Q: The target is a NIPSNAP domain-containing protein from Alphaproteobacteria.

Target sequence: MIVEMRTYTIQPGSTPEYFKVYENMGMQAQKEILGHMVGYYATEIGELNQVVHMWAYDSLNSRVERRAKLMNDERWQKMLPELRKFIISQKTQILIPAPFAKIPKID

Starting minibinder: MSKRRRNAIYADLYREAKRLDAVLDDYLARRRSGKVPRAALARQHQKLERDVVALLAEDRRQDGFNG

Predicted starting complex, target first:
């Protein structure tokens, strides 16, 4: 199992609009197709104007398969141009769950 | 971009990710064993990191999120 942590730096003050677009247009597609949202957050204190979200996958290979389906989903394709307006940059990290903090598998 | 071209790109990414899963699993097992020299683990990790970063960068290009 791996966890992908995605960190987006977004336009200052745009978090409410970002969340509205995401929730209304693409969230359901992403949850259905990727399968396991670990968490979805905005920074409130510290380095501001960031959206941090994490997704669990069985492997890098499973991640590629699921993301290929996501990129072909009409809801997701319609959302992407609207969400891009807010995103300045992104960073992705691959995490390994600690042995004491197991995440339930999605079969 | 057309669906067919996108699917071909993801087929290539799928094959690379399968290879990298094996490399990652081997690295983690070797690290856990405590029997592999630190320098050898570091070299394996550096190569793994470069290849995974490249995989993720191609995926970001498909998103259209310029970072």
């Amino acid at each position: 199992m791996i966890v992908e942590m995605r960190t987006y730096t977004i336009q200052p003050g745009s978090t409410p609009e970002y969340f509205k677009v995401y929730e209304n247009m693409g969230m359901q597609a992403q949850k259905e197709i990727l399968g396991h949202m670990v968490g979805y957050y905005a920074t409130e204190i510290g380095e501001l104007n960031q959206v941090v979200h994490m997704w669990a996958y069985d492997s890098l290979n499973s991640r590629v398969e699921r993301r290929a389906k996501l990129m072909n989903d009409e809801r997701w394709q319609k959302m992407l141009p609207e969400l891009r307006k807010f995103i300045i940059s992104q960073k992705t990290q691959i995490l390994i769950p600690a042995p004491f903090a197991k995440i339930p598998k999605i079969d | 971009m057309s669906k067919r071209r996108r699917n071909a790109i993801y087929a290539d990414l799928y094959r690379e990710a399968k290879r990298l899963d094996a490399v990652l699993d081997d690295y983690l097992a070797r690290r856990r064993s405590g029997k592999v020299p630190r320098a050898a683990l570091a070299r394996q990790h550096q190569k793994l990191e470069r290849d995974v970063v490249a995989l993720l960068a191609e995926d970001r290009r498909q998103d259209g999120f310029n970072g």

A: All structures and changes in binding here are computed rather than measured.

Q: Binder Asp63, on helix 2, forms salt bridges with target Arg6 and Arg67 and a backbone hydrogen bond with Arg84. If I introduce D63I, does predicted binding go down?

A: No, it goes up, and this becomes the template for further edits. Ile63 only grazes target Met71, but binder Phe65 gains target Leu83, and binder Asn66 hydrogen-bonds to target Arg6. A nonpolar residue may let the neighboring loop settle better.

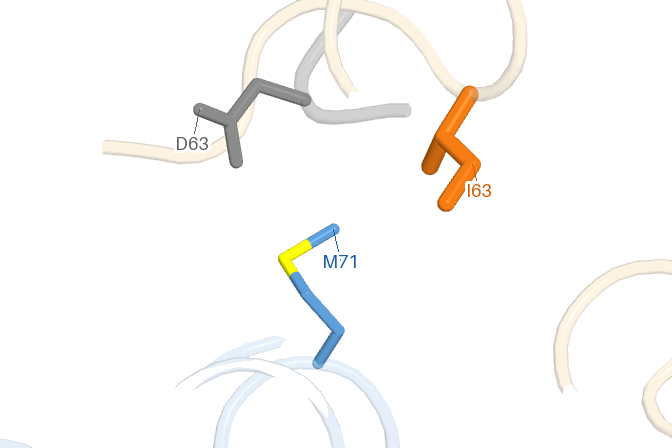
D63I beside target Met71, with the old binder overlaid on the new pose, the old side chain gray, the new orange and target residues blue. Each close-up shows one of several predicted models, with close polar atoms joined by dashes; the description keeps to bonds found in a majority of the models.

Q: Binder Leu13, on helix 1, rests against target Val64. Is predicted binding diminished in the L13V variant?

A: Yes, greatly. Valine still meets target Val64, but binder Arg6 and Asn7 lose their hydrogen bonds to target Asn72. The shorter, branched side chain may shift the helix.

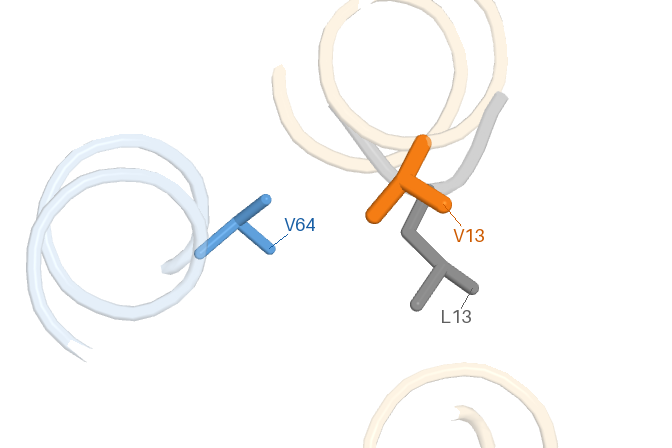
L13V beside target Val64.

Q: Phe65, in the binder's terminal loop, nestles among target Tyr8, Leu80, Leu83, Arg84 and Ile87. Tell me whether F65L gains or loses affinity.

A: It loses much predicted affinity. Leucine keeps only Ile87 of those partners, probably because it cannot fill this largely hydrophobic pocket.

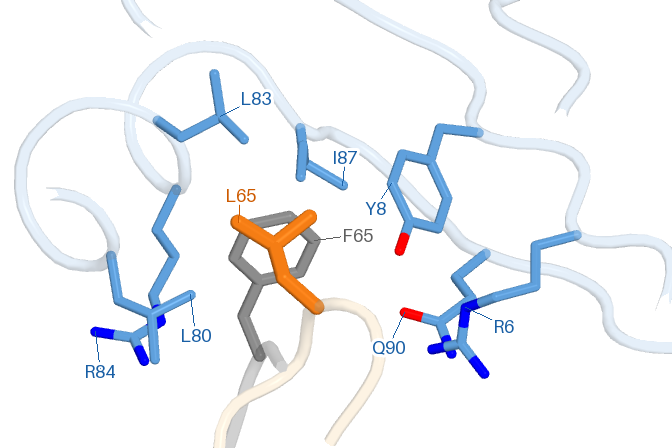
F65L, overlaid on the new pose, with target Tyr8, Leu80, Leu83, Arg84 and Ile87.

Q: Binder Asn7 hydrogen-bonds to target Asn72, binder Leu56 contacts target Arg63, Thr92 and Ile94, and binder Ile63 grazes target Met71. Do N7R, L56F and I63V together compromise binding relative to the template?

A: Yes, the prediction is worse. Arg7 has no stable partner, Phe56 keeps leucine's neighbors, and Val63 meets target Met71. This round cannot separate their effects.

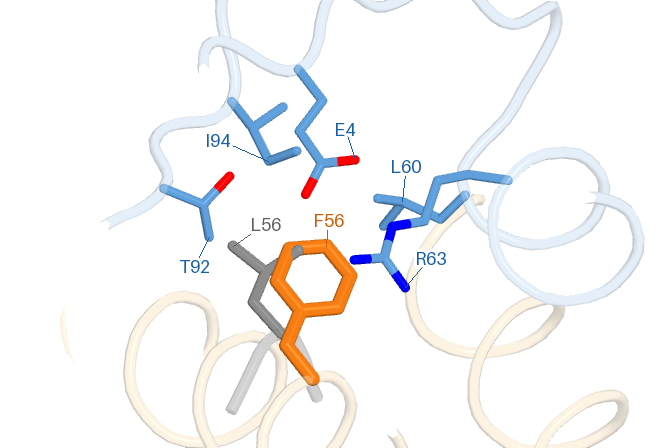
L56F with target Arg63, Thr92 and Ile94.

Q: Binder Asp59, on helix 2, only just reaches target Arg63 and Arg67. Does D59E sacrifice binding strength?

A: No, predicted strength improves greatly, and the edit joins the template. Glu59 forms a salt bridge with target Arg63, its extra methylene probably supplying the needed reach.

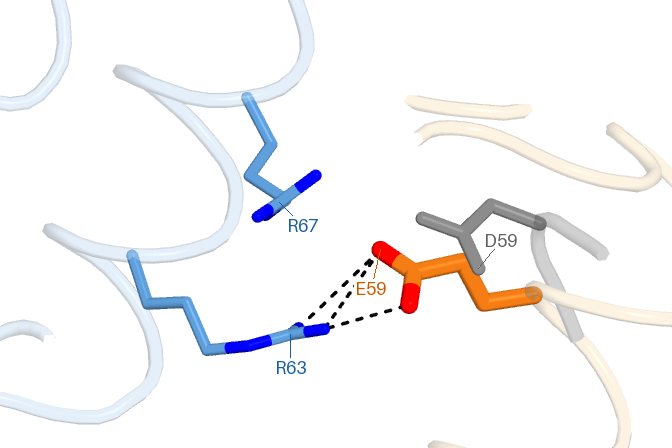
D59E with target Arg63 and Arg67.

Q: Binder Asp21, on helix 1, touches target Ser59 and Leu60 and hydrogen-bonds to Asn61 and the Leu60 and Asn61 backbone. Imagine the template with only D21A changed. How would affinity compare?

A: Predicted affinity is higher, so the template takes Ala21. Alanine loses those bonds, while binder Tyr14 hydrogen-bonds to target Asn61 and binder Ala17 meets target Val64. The contacts do not clearly explain why this trade pays.

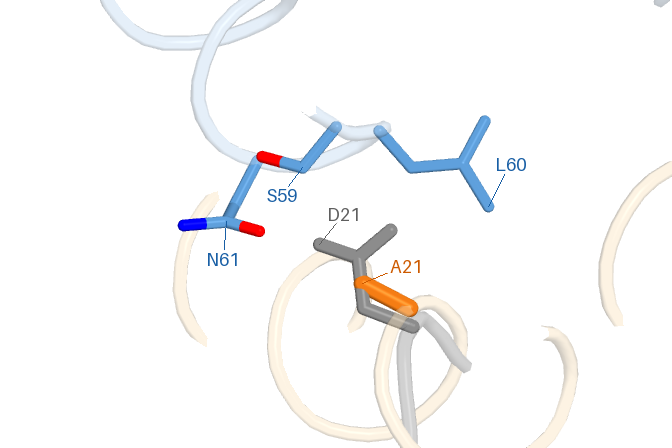
D21A with target Ser59, Leu60 and Asn61.

Q: Binder Ala17 lies against target Leu60, Asn61 and Val64. If I introduce A17S, does binding go down?

A: Yes, it is predicted to drop. Serine hydrogen-bonds to target Asn61 and keeps Val64 but loses Leu60. The bond may not repay stripping water from a hydroxyl in this partly nonpolar spot.

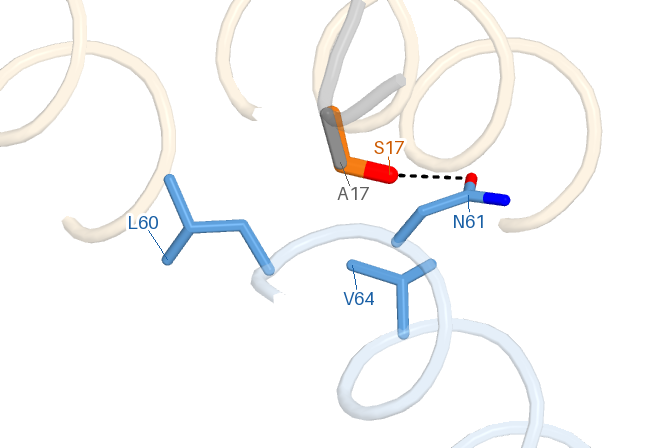
A17S with target Leu60, Asn61 and Val64.

Q: Binder Ile63 now leans on target Met71. Is binding diminished in the I63E variant?

A: Yes, modelled binding is diminished. Glutamate keeps that contact and forms salt bridges with target Arg6 and Arg67, but the loop contacts gained with D63I disappear. An acid here may compete with binder Asn66 for target Arg6.

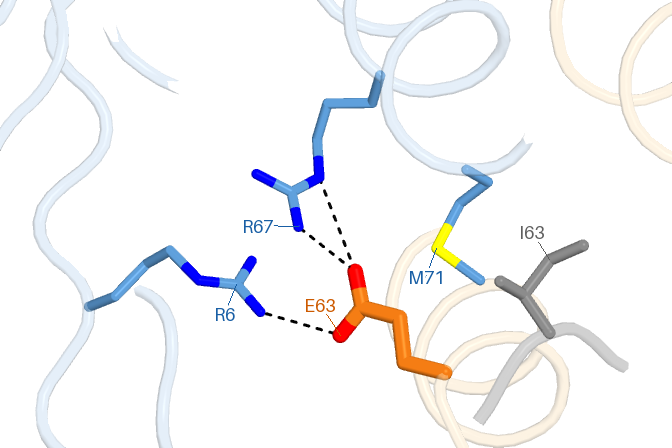
I63E, overlaid on the new pose, with target Arg6, Arg67 and Met71.

Q: Binder Tyr14 contacts target Asn61, Val64 and Glu65, binder Ala21 skims target Ser59 through Asn61, and binder Glu49 has no stable partner. Does combining Y14G, A21D and E49N gain or lose affinity?

A: It gains predicted affinity, and all three enter the template. Gly14 makes little contact, Asn49 none that lasts, and Asp21 again bonds to the backbone of target Leu60 and Asn61. Binder Val52 also reaches target Leu60. No single edit can take the credit, especially since removing Asp21 helps in the earlier setting.

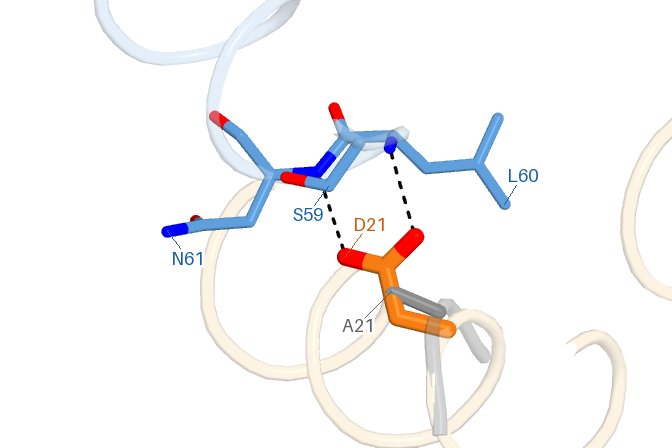
A21D with target Ser59, Leu60 and Asn61.

Q: In this template, binder Ile63 only brushes target Met71. Does I63V compromise binding?

A: No, its prediction roughly matches the template, which keeps isoleucine. Valine sits against target Met71, so either nonpolar side chain seems adequate.

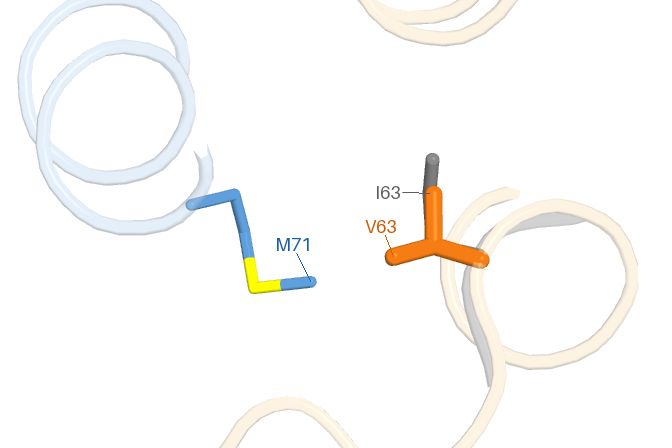
I63V beside target Met71.

Q: Binder Leu20, on helix 1, lightly touches target Leu60. Does L20Y sacrifice binding strength?

A: No, predicted strength is preserved, and the template stays. Tyrosine makes similarly faint contact, suggesting a position at the interface's edge.

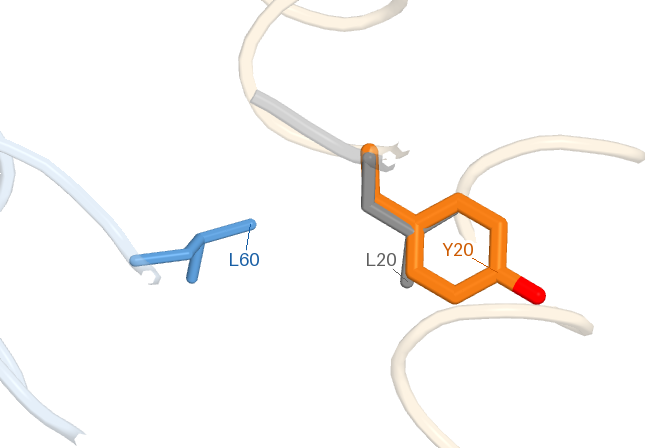
L20Y beside target Leu60.

Q: Binder Asn7 hydrogen-bonds to target Asn72. Imagine changing only N7E. How would affinity compare?

A: Expected affinity is comparable, and Asn7 stays. Glutamate also bonds to target Asn72, plausibly because both side chains can accept a hydrogen bond.

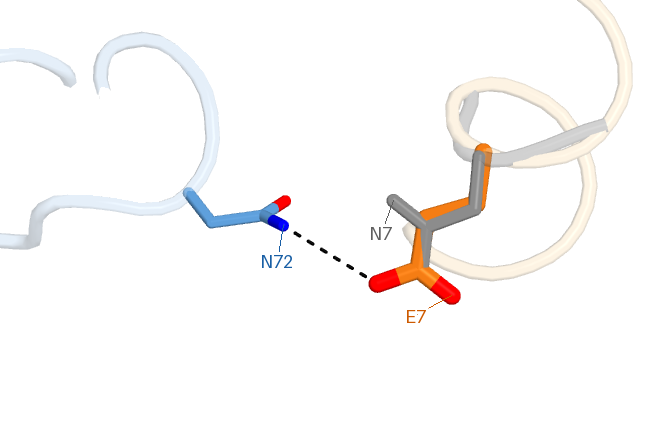
N7E beside target Asn72.

Q: Binder Phe65 still occupies the pocket of target Tyr8, Leu80, Leu83, Arg84 and Ile87. If I introduce F65V, does binding go down?

A: Yes, predicted binding drops. Valine touches target Arg84 and Ile87 and adds a backbone hydrogen bond with Arg84, but loses the other three. It appears too short to replace the ring.

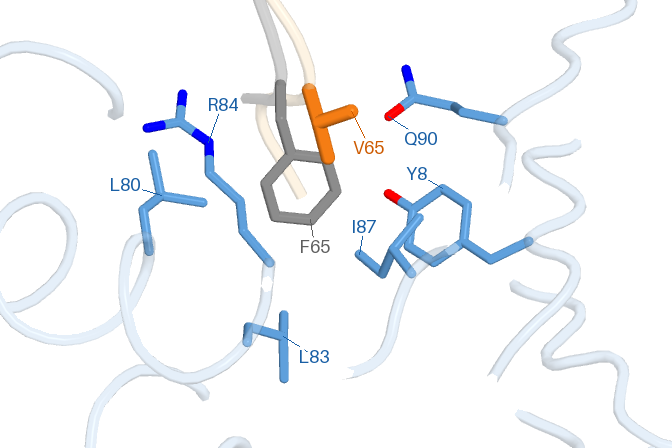
F65V with target Tyr8, Leu80, Leu83, Arg84 and Ile87.

Q: Binder Asp21 touches target Ser59 and Leu60 and bonds to the Leu60 and Asn61 backbone. Is binding diminished in the D21Y variant?

A: Yes, computed binding is diminished. Tyrosine keeps the packing but bonds instead to the backbone of target Met1 and Asp58, and binder Val52 loses target Leu60. A bulky ring may fit poorly at the start of this target helix, which aspartate can cap.

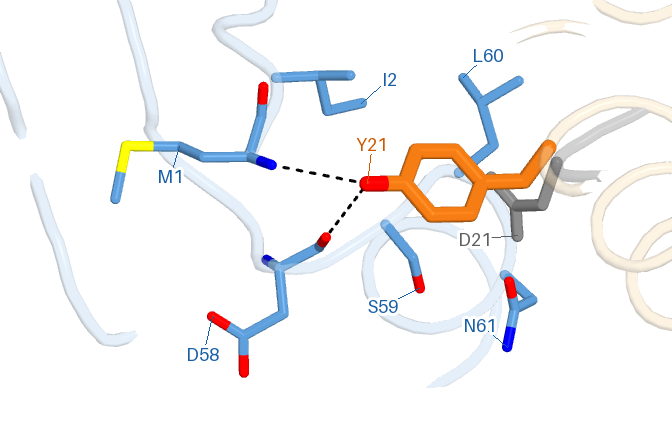
D21Y with target Met1, Asp58, Ser59, Leu60 and Asn61.

Q: Binder Ala17 now contacts target Leu60 and Asn61. Tell me whether A17I gains or loses affinity.

A: It loses predicted affinity. Isoleucine adds target Val64, but binder Val52 and Leu56 lose target Leu60 and Thr92, respectively. The added bulk may push helix 2 away from the target.

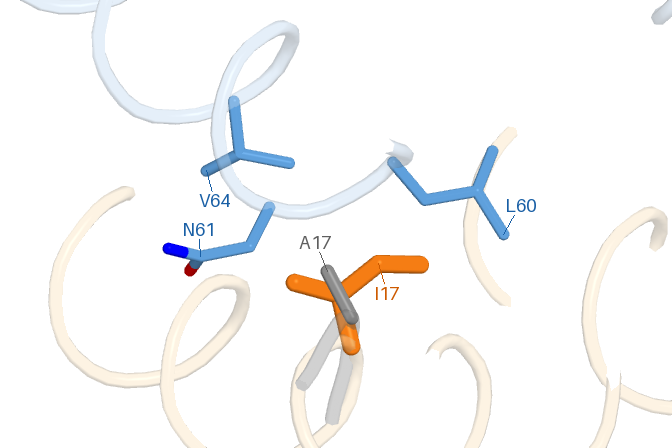
A17I with target Leu60, Asn61 and Val64.

Q: Binder Asn7 bonds to target Asn72, binder Asp21 caps the target helix at Leu60, and binder Phe65 fills its pocket. Do N7H, D21F and F65I together compromise binding?

A: Yes, predicted binding falls sharply. His7 has no lasting contact, and Phe21 keeps the packing without the hydrogen bonds. Ile65 contacts target Arg84, Ile87 and Gln90 but misses Tyr8, Leu80 and Leu83. Each loss could contribute, in unknown shares.

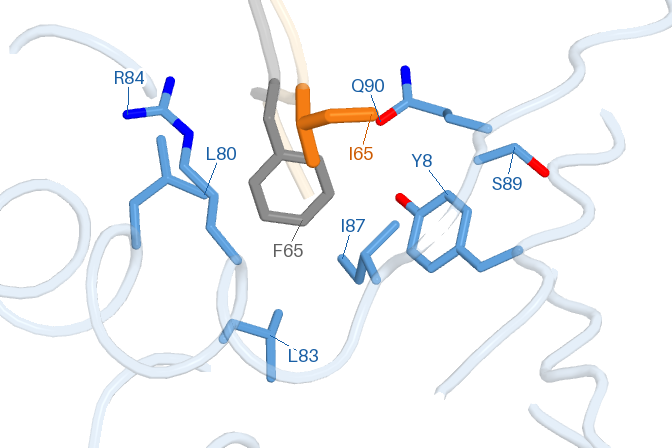
F65I with target Tyr8, Leu80, Leu83, Arg84, Ile87 and Gln90.

Q: Which design ranks highest overall?

A: The template from round nine, carrying Y14G, E49N, D59E and D63I, is predicted to bind far better than the start, with a confidently modelled interface.

Its sequence: MSKRRRNAIYADLGREAKRLDAVLDDYLARRRSGKVPRAALARQHQKLNRDVVALLAEERRQIGFNG

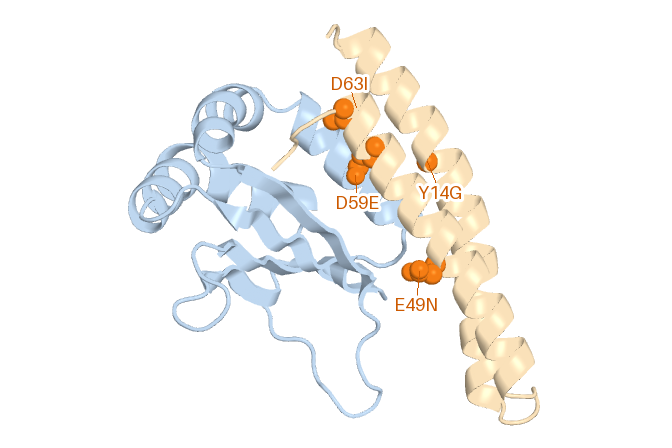
The final complex, with the target pale blue, the binder pale orange and side chains differing from the start as orange spheres.

Q: What does this target want from a binder?

A: The predictions favor phenylalanine at binder position 65, filling the pocket around target Tyr8, Leu80 and Leu83. On helix 2, they favor glutamate at 59 to reach target Arg63, and isoleucine or valine at 63 near target Met71.

On helix 1, they favor small, nonpolar alanine at 17 and leucine over valine at 13. Asparagine or glutamate at 7 can bond to target Asn72, and 20 tolerates tyrosine. Position 21 suits alanine or a capping aspartate, apparently depending on its surroundings.

They disfavor smaller aliphatic residues at 65, serine or isoleucine at 17, an aromatic ring at 21, and an acid at 63, even though it forms salt bridges.